Tuning a nanobody against a bacterial cupin protein

This site on a bacterial cupin domain-containing protein posed an awkward chemical problem. It consisted mostly of loops, with acidic, basic and hydrophobic side chains close together, so a binder had to cover nonpolar surface without stranding charges away from water. The structures and binding outcomes below are all a model's in silico predictions, not measurements.

Target sequence: MATAKPTDEKFIIRQLKDLAEARSTCGFRRALFTREDSDRISMSILRIDNSQKHWHNETHEIYYVLDGEGSLELDDDEVPLSPGVAVLVKPGVRHSAKGEVTVLIVGAPPFSQEDIFIEEK

Starting nanobody (VHH): QVQLVESGGGLVQPGGRLRLSCAASGFIFKIGVMQWYRQSPGTERELVAAIIIGDGRTDYGDSVKGRFTISRDNAKTTVYLEMNSLKPEDTATYYCSAFIGEINYWGRGTQVTVSS

Folding the sequences together gives this model.
Amino acid sequence: MATAKPTDEKFIIRQLKDLAEARSTCGFRRALFTREDSDRISMSILRIDNSQKHWHNETHEIYYVLDGEGSLELDDDEVPLSPGVAVLVKPGVRHSAKGEVTVLIVGAPPFSQEDIFIEEK
Amino acid sequence: QVQLVESGGGLVQPGGRLRLSCAASGFIFKIGVMQWYRQSPGTERELVAAIIIGDGRTDYGDSVKGRFTISRDNAKTTVYLEMNSLKPEDTATYYCSAFIGEINYWGRGTQVTVSS
Repeated sequence: MATAKPTDEKFIIRQLKDLAEARSTCGFRRALFTREDSDRISMSILRIDNSQKHWHNETHEIYYVLDGEGSLELDDDEVPLSPGVAVLVKPGVRHSAKGEVTVLIVGAPPFSQEDIFIEEK
Repeated sequence: QVQLVESGGGLVQPGGRLRLSCAASGFIFKIGVMQWYRQSPGTERELVAAIIIGDGRTDYGDSVKGRFTISRDNAKTTVYLEMNSLKPEDTATYYCSAFIGEINYWGRGTQVTVSS
């Protein structure tokens, strides 16, 4: 999909309680800010449900654990997730998440369908 | 651009069957979640069924479990909803949705009416 120009609004305010959860590849997501809002950064709340291992070649991704317990696989490493843990995933790092955990995710730039890669098998 | 086109809706008697189709284009049909939602007038849109394209896992709303089946044909980039044992309560507009790159894309919807 060609990149649509984001809104001209100077600031945008949203509350999590106003957002509907939607099924995603990684679990159930409430999108606070998306590519429609900014071409530089995105943010969402994700309730993890056994995500598919994937990577990005452009987007830097932050996980910040809000609640619960789980783990994040990063290439050949596995990192425990618990409230307060923050993880920066740089481009090229294969990652997937497991457990009963809710995370805040920031993407810079926002994810695009052309920048999501999965292992064939 | 992502495009989703639903078809297969119509009028059917209680106990009947329908098959909805959602033809998808404009994205890589290997990554994402394809979903069916429905909405009746005066109600909130509710999840009916979902399929994770990459690994084939499925989810269903409680009211349709055992009666509806979501499936896909990757070669045709199409997702189906097989609807059996239809009830008047299943009457709604059914929407195809794709969740890709943190964005939900929606089709125009197709009407299903279950009435004698």

Numbering is sequential along each chain and follows no antibody scheme. Every mutation was in the binder, and each trial was compared with the best design up to that point, called the parent sequence.

Trial 1. Changing I to L at position 100 and G to Q at position 101, both in CDR3, left predicted binding about the same. Leucine kept the contact with target Q113 and added I116. Where glycine had only grazed target F111 and I116, glutamine lay against them and hydrogen bonded to H56. These extra contacts brought no evident benefit, and neither mutation was kept.

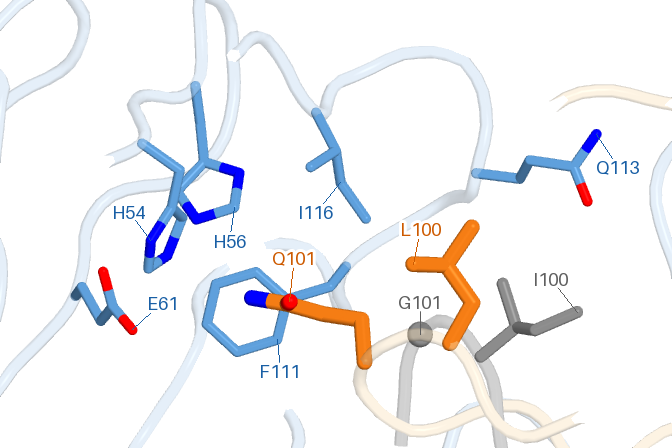
G to Q at position 101 and I to L at position 100, with old side chains gray, new ones orange, and target residues including H56, F111, Q113 and I116 blue. Only one of the repeated predictions is pictured each time, with dashes for its possible hydrogen bonds; the text follows the consensus of the predictions, so the two can differ.

Trial 2. With I to P at position 52 in CDR2 and F to M at position 99 in CDR3, the design ranked lower. The isoleucine had been marginal at the interface, whereas the phenylalanine rested against target R23, S24 and R29. The variant could not be placed reliably, so backbone strain from proline and loss of the ring were only candidate explanations.

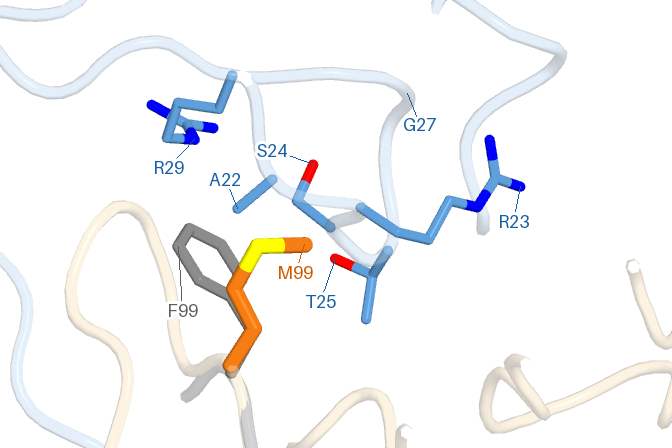
F to M at position 99, overlaid on the parent's pose beside target R23, S24 and R29.

Trial 3. V to L at position 33 in CDR1, with G to P at position 54 and D to N at position 59 in CDR2, weakened predicted binding. The valine had sat against target S24 and T25, the glycine near Q52, and the aspartate near the like charge of D49. No dependable binding geometry emerged. Crowding by leucine or stiffening by proline may have outweighed any relief of repulsion.

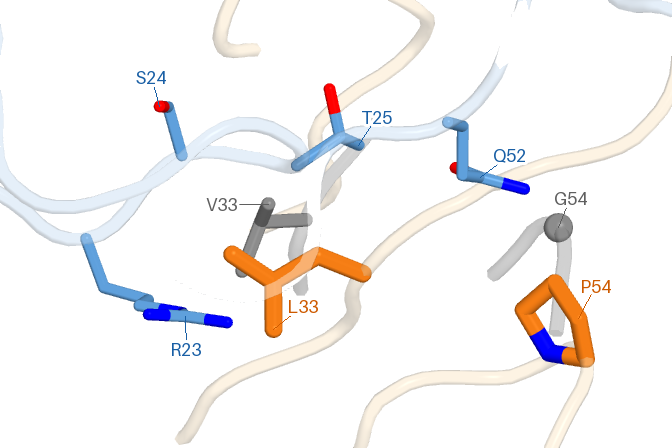
V to L at position 33 and G to P at position 54, with target R23, S24, T25 and Q52.

Trial 4. G to R at position 26 in CDR1 and D to A at position 59 underperformed in silico. The glycine had only brushed target M1 and Q113, and alanine removed the negative charge near target D49. Without a trustworthy model of the complex, the contacts could not explain the loss.

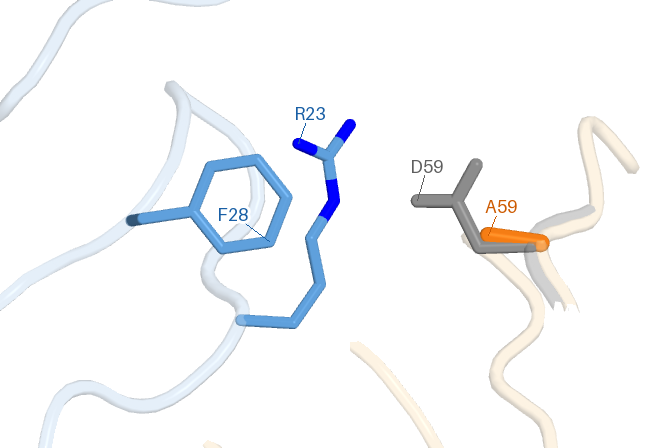
D to A at position 59, overlaid on the parent's pose near target R23 and F28.

Trial 5. I to Q at position 31 in CDR1 made no real difference to predicted affinity. Hydrophobic contact with target I116 gave way to a hydrogen bond to its backbone, while binder A50 and I52 settled against target R23. The position apparently tolerated either chemistry, and the parent sequence stayed as it was.

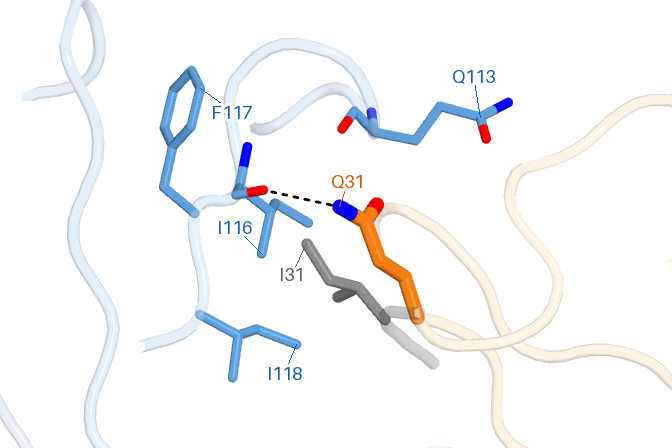
I to Q at position 31, with target Q113, I116, F117 and I118.

Trial 6. I to G at position 52 and F to L at position 99 lowered predicted affinity. As in trial 2, changing this pair left the binder's placement uncertain. Glycine may have loosened CDR2, or leucine may have fitted poorly where the ring had met target R23, S24 and R29.

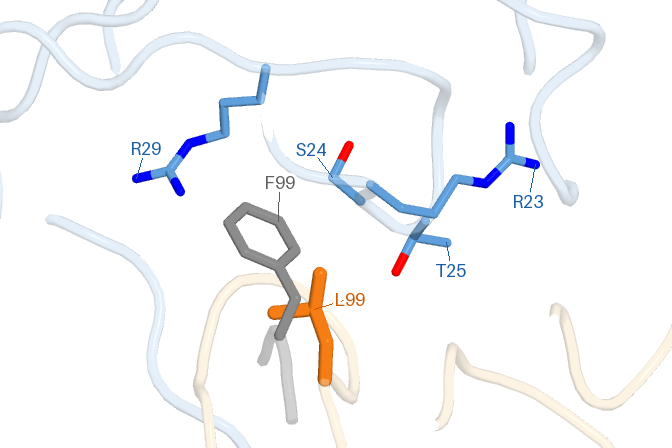
F to L at position 99, with target R23, S24, T25 and R29.

Trial 7. The variant with R to D at position 57 in CDR2 and E to Q at position 102 in CDR3 ranked lower. The arginine had hydrogen bonded to the backbone of target N50, while the glutamate lay against target R29 and F111 and bonded to S42. The new complex was too uncertain to interpret. Adding an acid near target D49 or removing one beside R29 could each have been unfavorable.

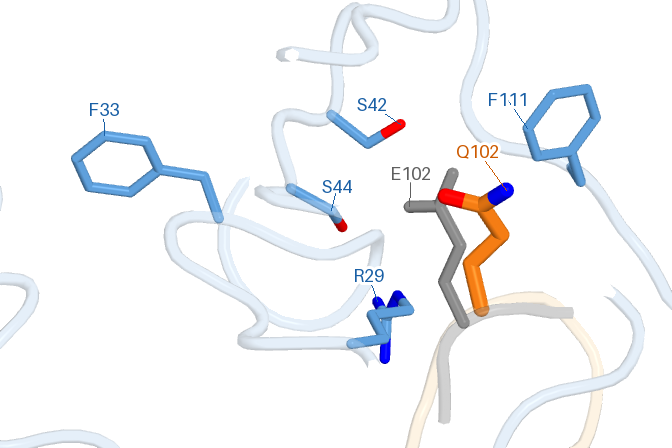
E to Q at position 102, with target R29, S42 and F111.

Trial 8. I to Y at position 52, D to Y at position 59 and F to I at position 99 gave weaker predicted binding. No convincing arrangement of the two chains was found. The tyrosines may have crowded the region around target R23, or branched isoleucine may have replaced the ring poorly beside target S24 and R29.

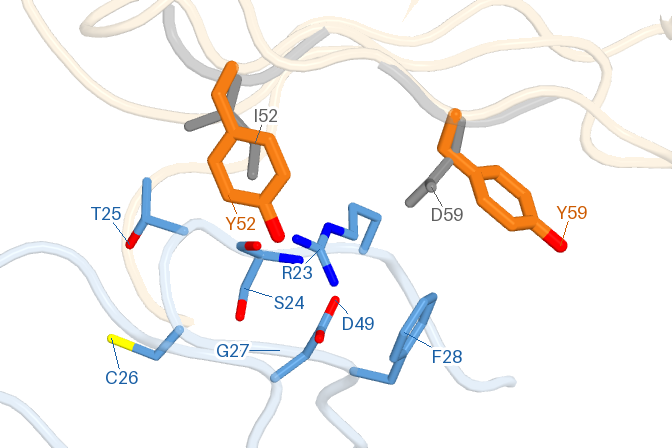
I to Y at position 52 and D to Y at position 59, overlaid on the parent's pose near target R23, T25, F28 and D49.

Trial 9. N to F at position 104 in CDR3 made predicted binding far stronger. Both side chains contacted target A22, but a nonpolar ring probably suited alanine's methyl group better than an amide did. Binder I52 also gained contact with target R23 and T25, and binder I31 with target Q113. Binder Q35 lost its hydrogen bond to the target R23 backbone, and binder D59 no longer sat close to target D49. The mutation entered the parent sequence.

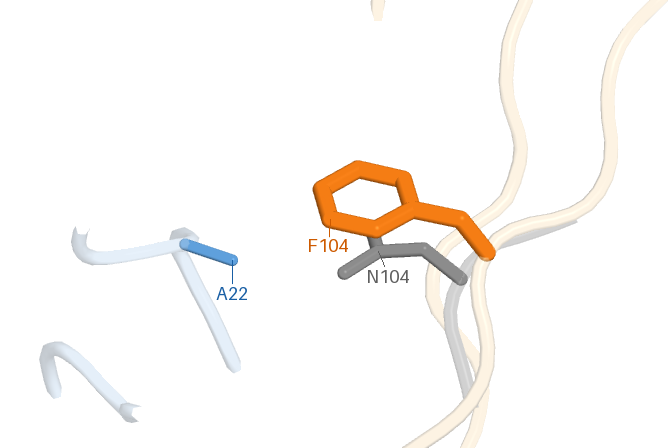
N to F at position 104, beside target A22.

Trial 10. R to F at position 57 underperformed the parent sequence in silico. Despite lying near the positive charge of target R23, arginine had hydrogen bonded to the backbone of D49 and N50. Phenylalanine merely leaned on target N50, and binder K30 lost its salt bridge to target E120. The ring apparently did not compensate for those polar interactions.

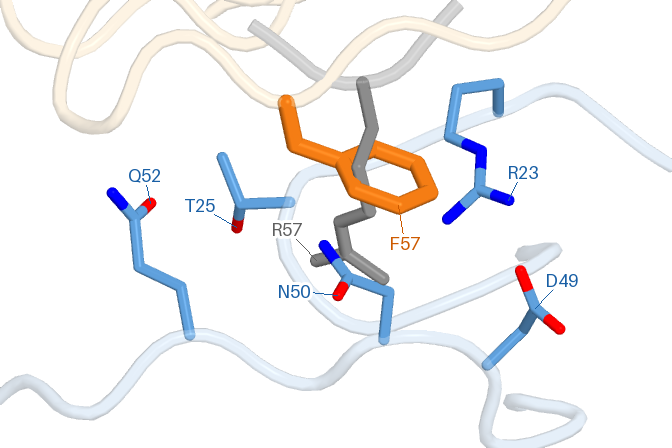
R to F at position 57, with target R23, D49 and N50.

Trial 11. G to A at position 101 and E to D at position 102 raised predicted affinity. Glycine had hardly engaged the target, whereas alanine contacted its F111 and S112. The shorter acid kept the salt bridge to target R29, exchanging contact with F111 and hydrogen bonds to S42 and S44 for contact with A31 and T34. CDR3 may have fitted more snugly, though neither mutation could be credited alone. Both were carried forward.

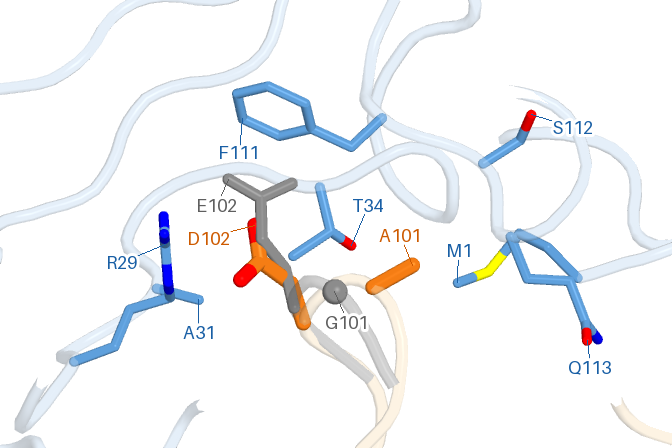
E to D at position 102 and G to A at position 101, with target R29, A31, T34, F111 and S112.

Trial 12. With K to N at position 30 in CDR1 and F to E at position 99, predicted binding was weaker. Asparagine gave up lysine's salt bridge to target E120. Phenylalanine had spanned target A22, R23, S24 and R29, but glutamate retained only S24, perhaps leaving its charge poorly compensated. Binder R57 also lost a salt bridge to target D49.

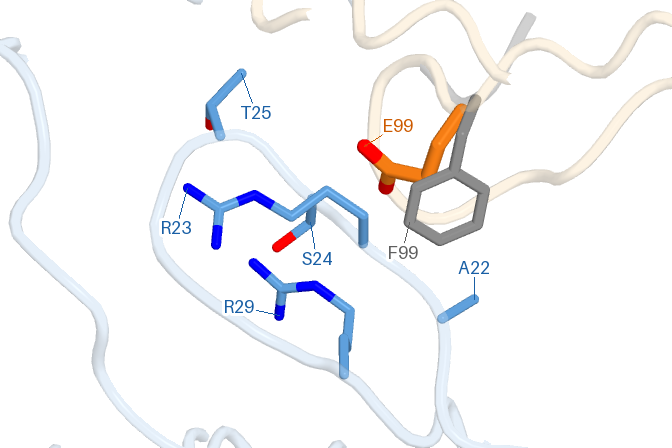
F to E at position 99, with target A22, R23, S24 and R29.

Trial 13. F to V at position 27 in CDR1 and I to W at position 100 ranked far lower. Both original residues had only skimmed target Q113. Valine made no lasting contact, while tryptophan lay against target Q113 and I116. Binder I28 and I31 lost their interactions with target Q113, suggesting that the bulky indole displaced CDR1 or that valine supported that loop poorly.

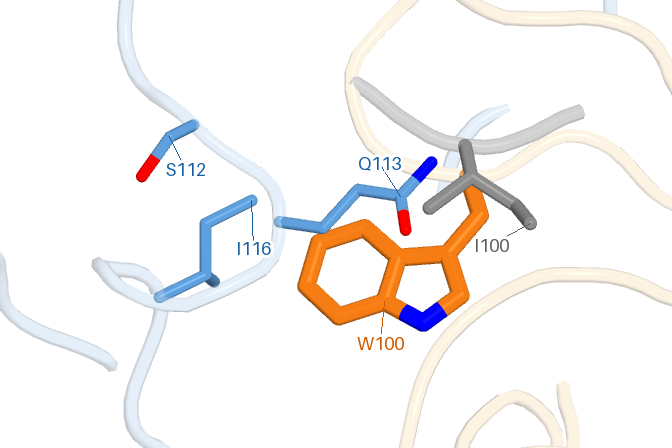
I to W at position 100, with target S112, Q113 and I116.

Trial 14. K to N at position 30 and G to Q at position 32, both in CDR1, lowered predicted affinity. Lysine's salt bridge to target E120 and glycine's faint contact with T25 disappeared. The binder adopted a different orientation in which neither new side chain consistently reached the target, making a single cause hard to identify.

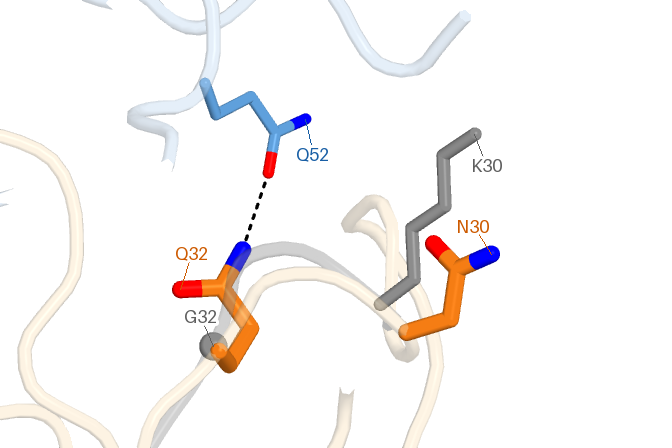
K to N at position 30 and G to Q at position 32, with the parent overlaid on the new pose near target Q52.

Trial 15. After D to K at position 55 in CDR2 and D to T at position 102, predicted binding was much weaker. Lysine kept the contact with target Q52 and added hydrogen bonds to N50 and the S51 backbone, but binder R57 lost its bonds to the target backbone. Threonine touched target R29 without being able to replace aspartate's salt bridge. Either loss could have outweighed the new bonds.

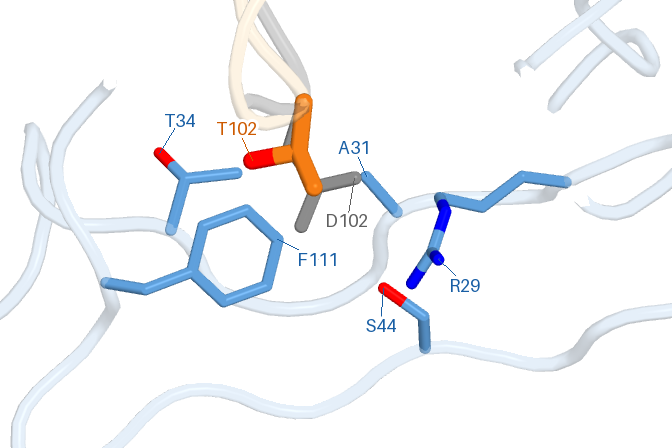
D to T at position 102, with target R29, A31, T34 and F111.

Trial 16. K to N at position 30, on its own, ranked about level with the parent sequence and was not kept. Asparagine made only glancing contact with target I118 and E120, so the salt bridge to E120 appeared dispensable. That pointed to the mutations at positions 99 and 32 as the likelier liabilities in trials 12 and 14.

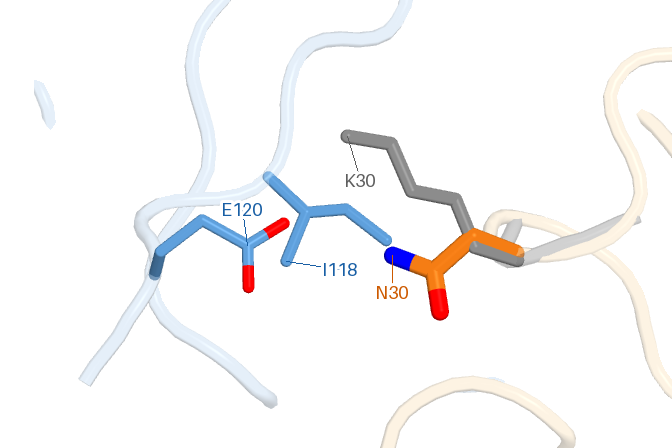
K to N at position 30, with target I118 and E120.

Trial 17. G to Q at position 32 together with F to E at position 99 outperformed the parent sequence in silico. The binder shifted, and glutamine lay against target T25 and I116, where glycine had scarcely reached T25. Glutamate traded the ring's broad contact for a hydrogen bond to target S24 and a salt bridge with R29. Binder F29 took over from I28 and I31 in engaging target Q113. Each mutation had ranked lower when paired with asparagine at position 30, so they may have depended on each other to favor this geometry. Both were kept.

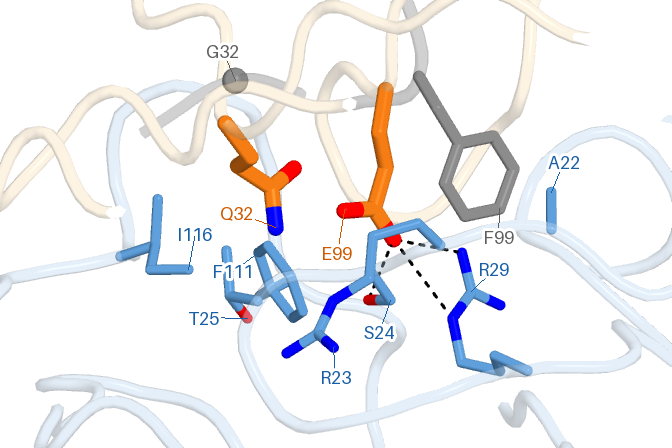
F to E at position 99 and G to Q at position 32, with target S24, T25, R29 and I116.

Trial 18. D to G at position 59, D to S at position 102 and I to L at position 103 in CDR3 sharply lowered predicted affinity. Binder D59 had by now formed a salt bridge with target R23, which glycine abolished. Serine stayed against target F111 but lost the hydrogen bond from its own backbone to target R29. Leucine preserved isoleucine's contacts with target T34, R35 and E36, making the removed acids the likelier causes.

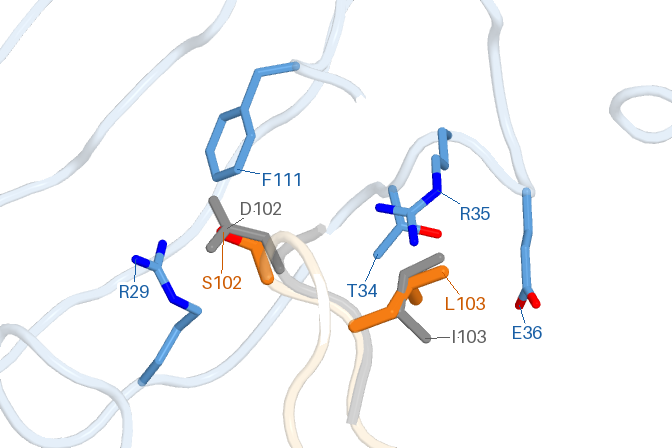
D to S at position 102 and I to L at position 103, with target R29, T34, R35, E36 and F111.

Trial 19. F to Y at position 27 and F to I at position 29 in CDR1, plus R to G at position 57, ranked higher. Position 27 exchanged contact with target M1 for a hydrogen bond from its backbone to target Q113, and isoleucine preserved the interactions with Q113 and E114. Glycine gave up arginine's hold on target N50 but removed a positive charge near R23, while the backbone of binder I53 bonded to target Q52. Glycine may have let CDR2 settle in a way phenylalanine had not, though its effect was not isolated. All three mutations were kept.

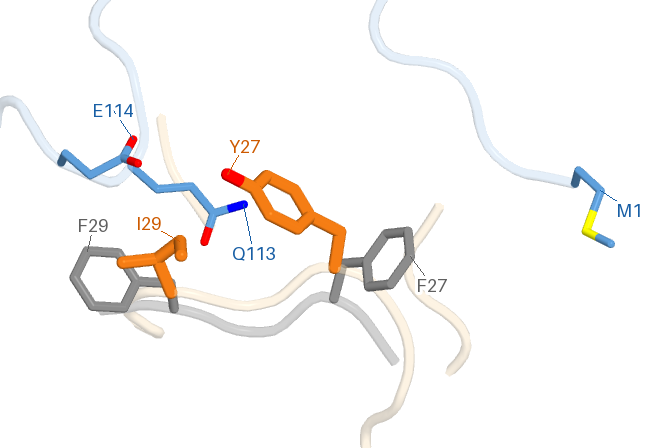
F to I at position 29 and F to Y at position 27, with target M1, Q113 and E114.

The design from trial 19 was the best overall, ranking far above the starting nanobody with a confidently modelled interface. It carried the new residues Y27, I29, Q32, G57, E99, A101, D102 and F104.

Final sequence: QVQLVESGGGLVQPGGRLRLSCAASGYIIKIQVMQWYRQSPGTERELVAAIIIGDGGTDYGDSVKGRFTISRDNAKTTVYLEMNSLKPEDTATYYCSAEIADIFYWGRGTQVTVSS

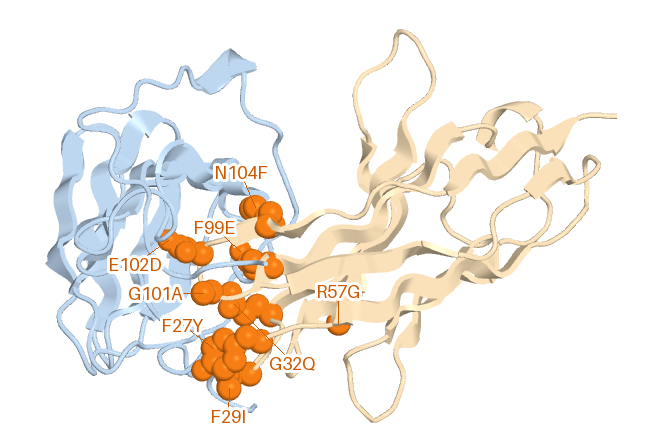
The whole final complex, with the target pale blue, the binder pale orange, and side chains that differ from the start shown as orange spheres.

The predictions most clearly favored a hydrophobic ring at binder position 104, which ended up against target A22, R23 and R29 and was the only gain traced to a single mutation. Elsewhere in CDR3, they favored a small side chain at 101 together with a short acid at 102, while aliphatic I103 covered target T34 to E36. Glutamate at 99, paired with target S24 and R29, was favored when glutamine at 32 lay against target T25 and I116.

Around target R23, the best model used nonpolar binder residues V33, A50 and I52, hydrogen bonds from Q35 and Y37, and the acid D59. CDR1 and CDR2 held target Q113 and Q52 largely through the binder's backbone, so loop shape probably mattered there as much as side chain chemistry.

The predictions disfavored phenylalanine at 57, as well as combinations that removed the acid at 59 or 102, put proline in CDR2, placed methionine, leucine or isoleucine at 99 while replacing I52, or paired valine at 27 with tryptophan at 100. Most of those mutations were never tried alone, so the caution applies most firmly to the combinations.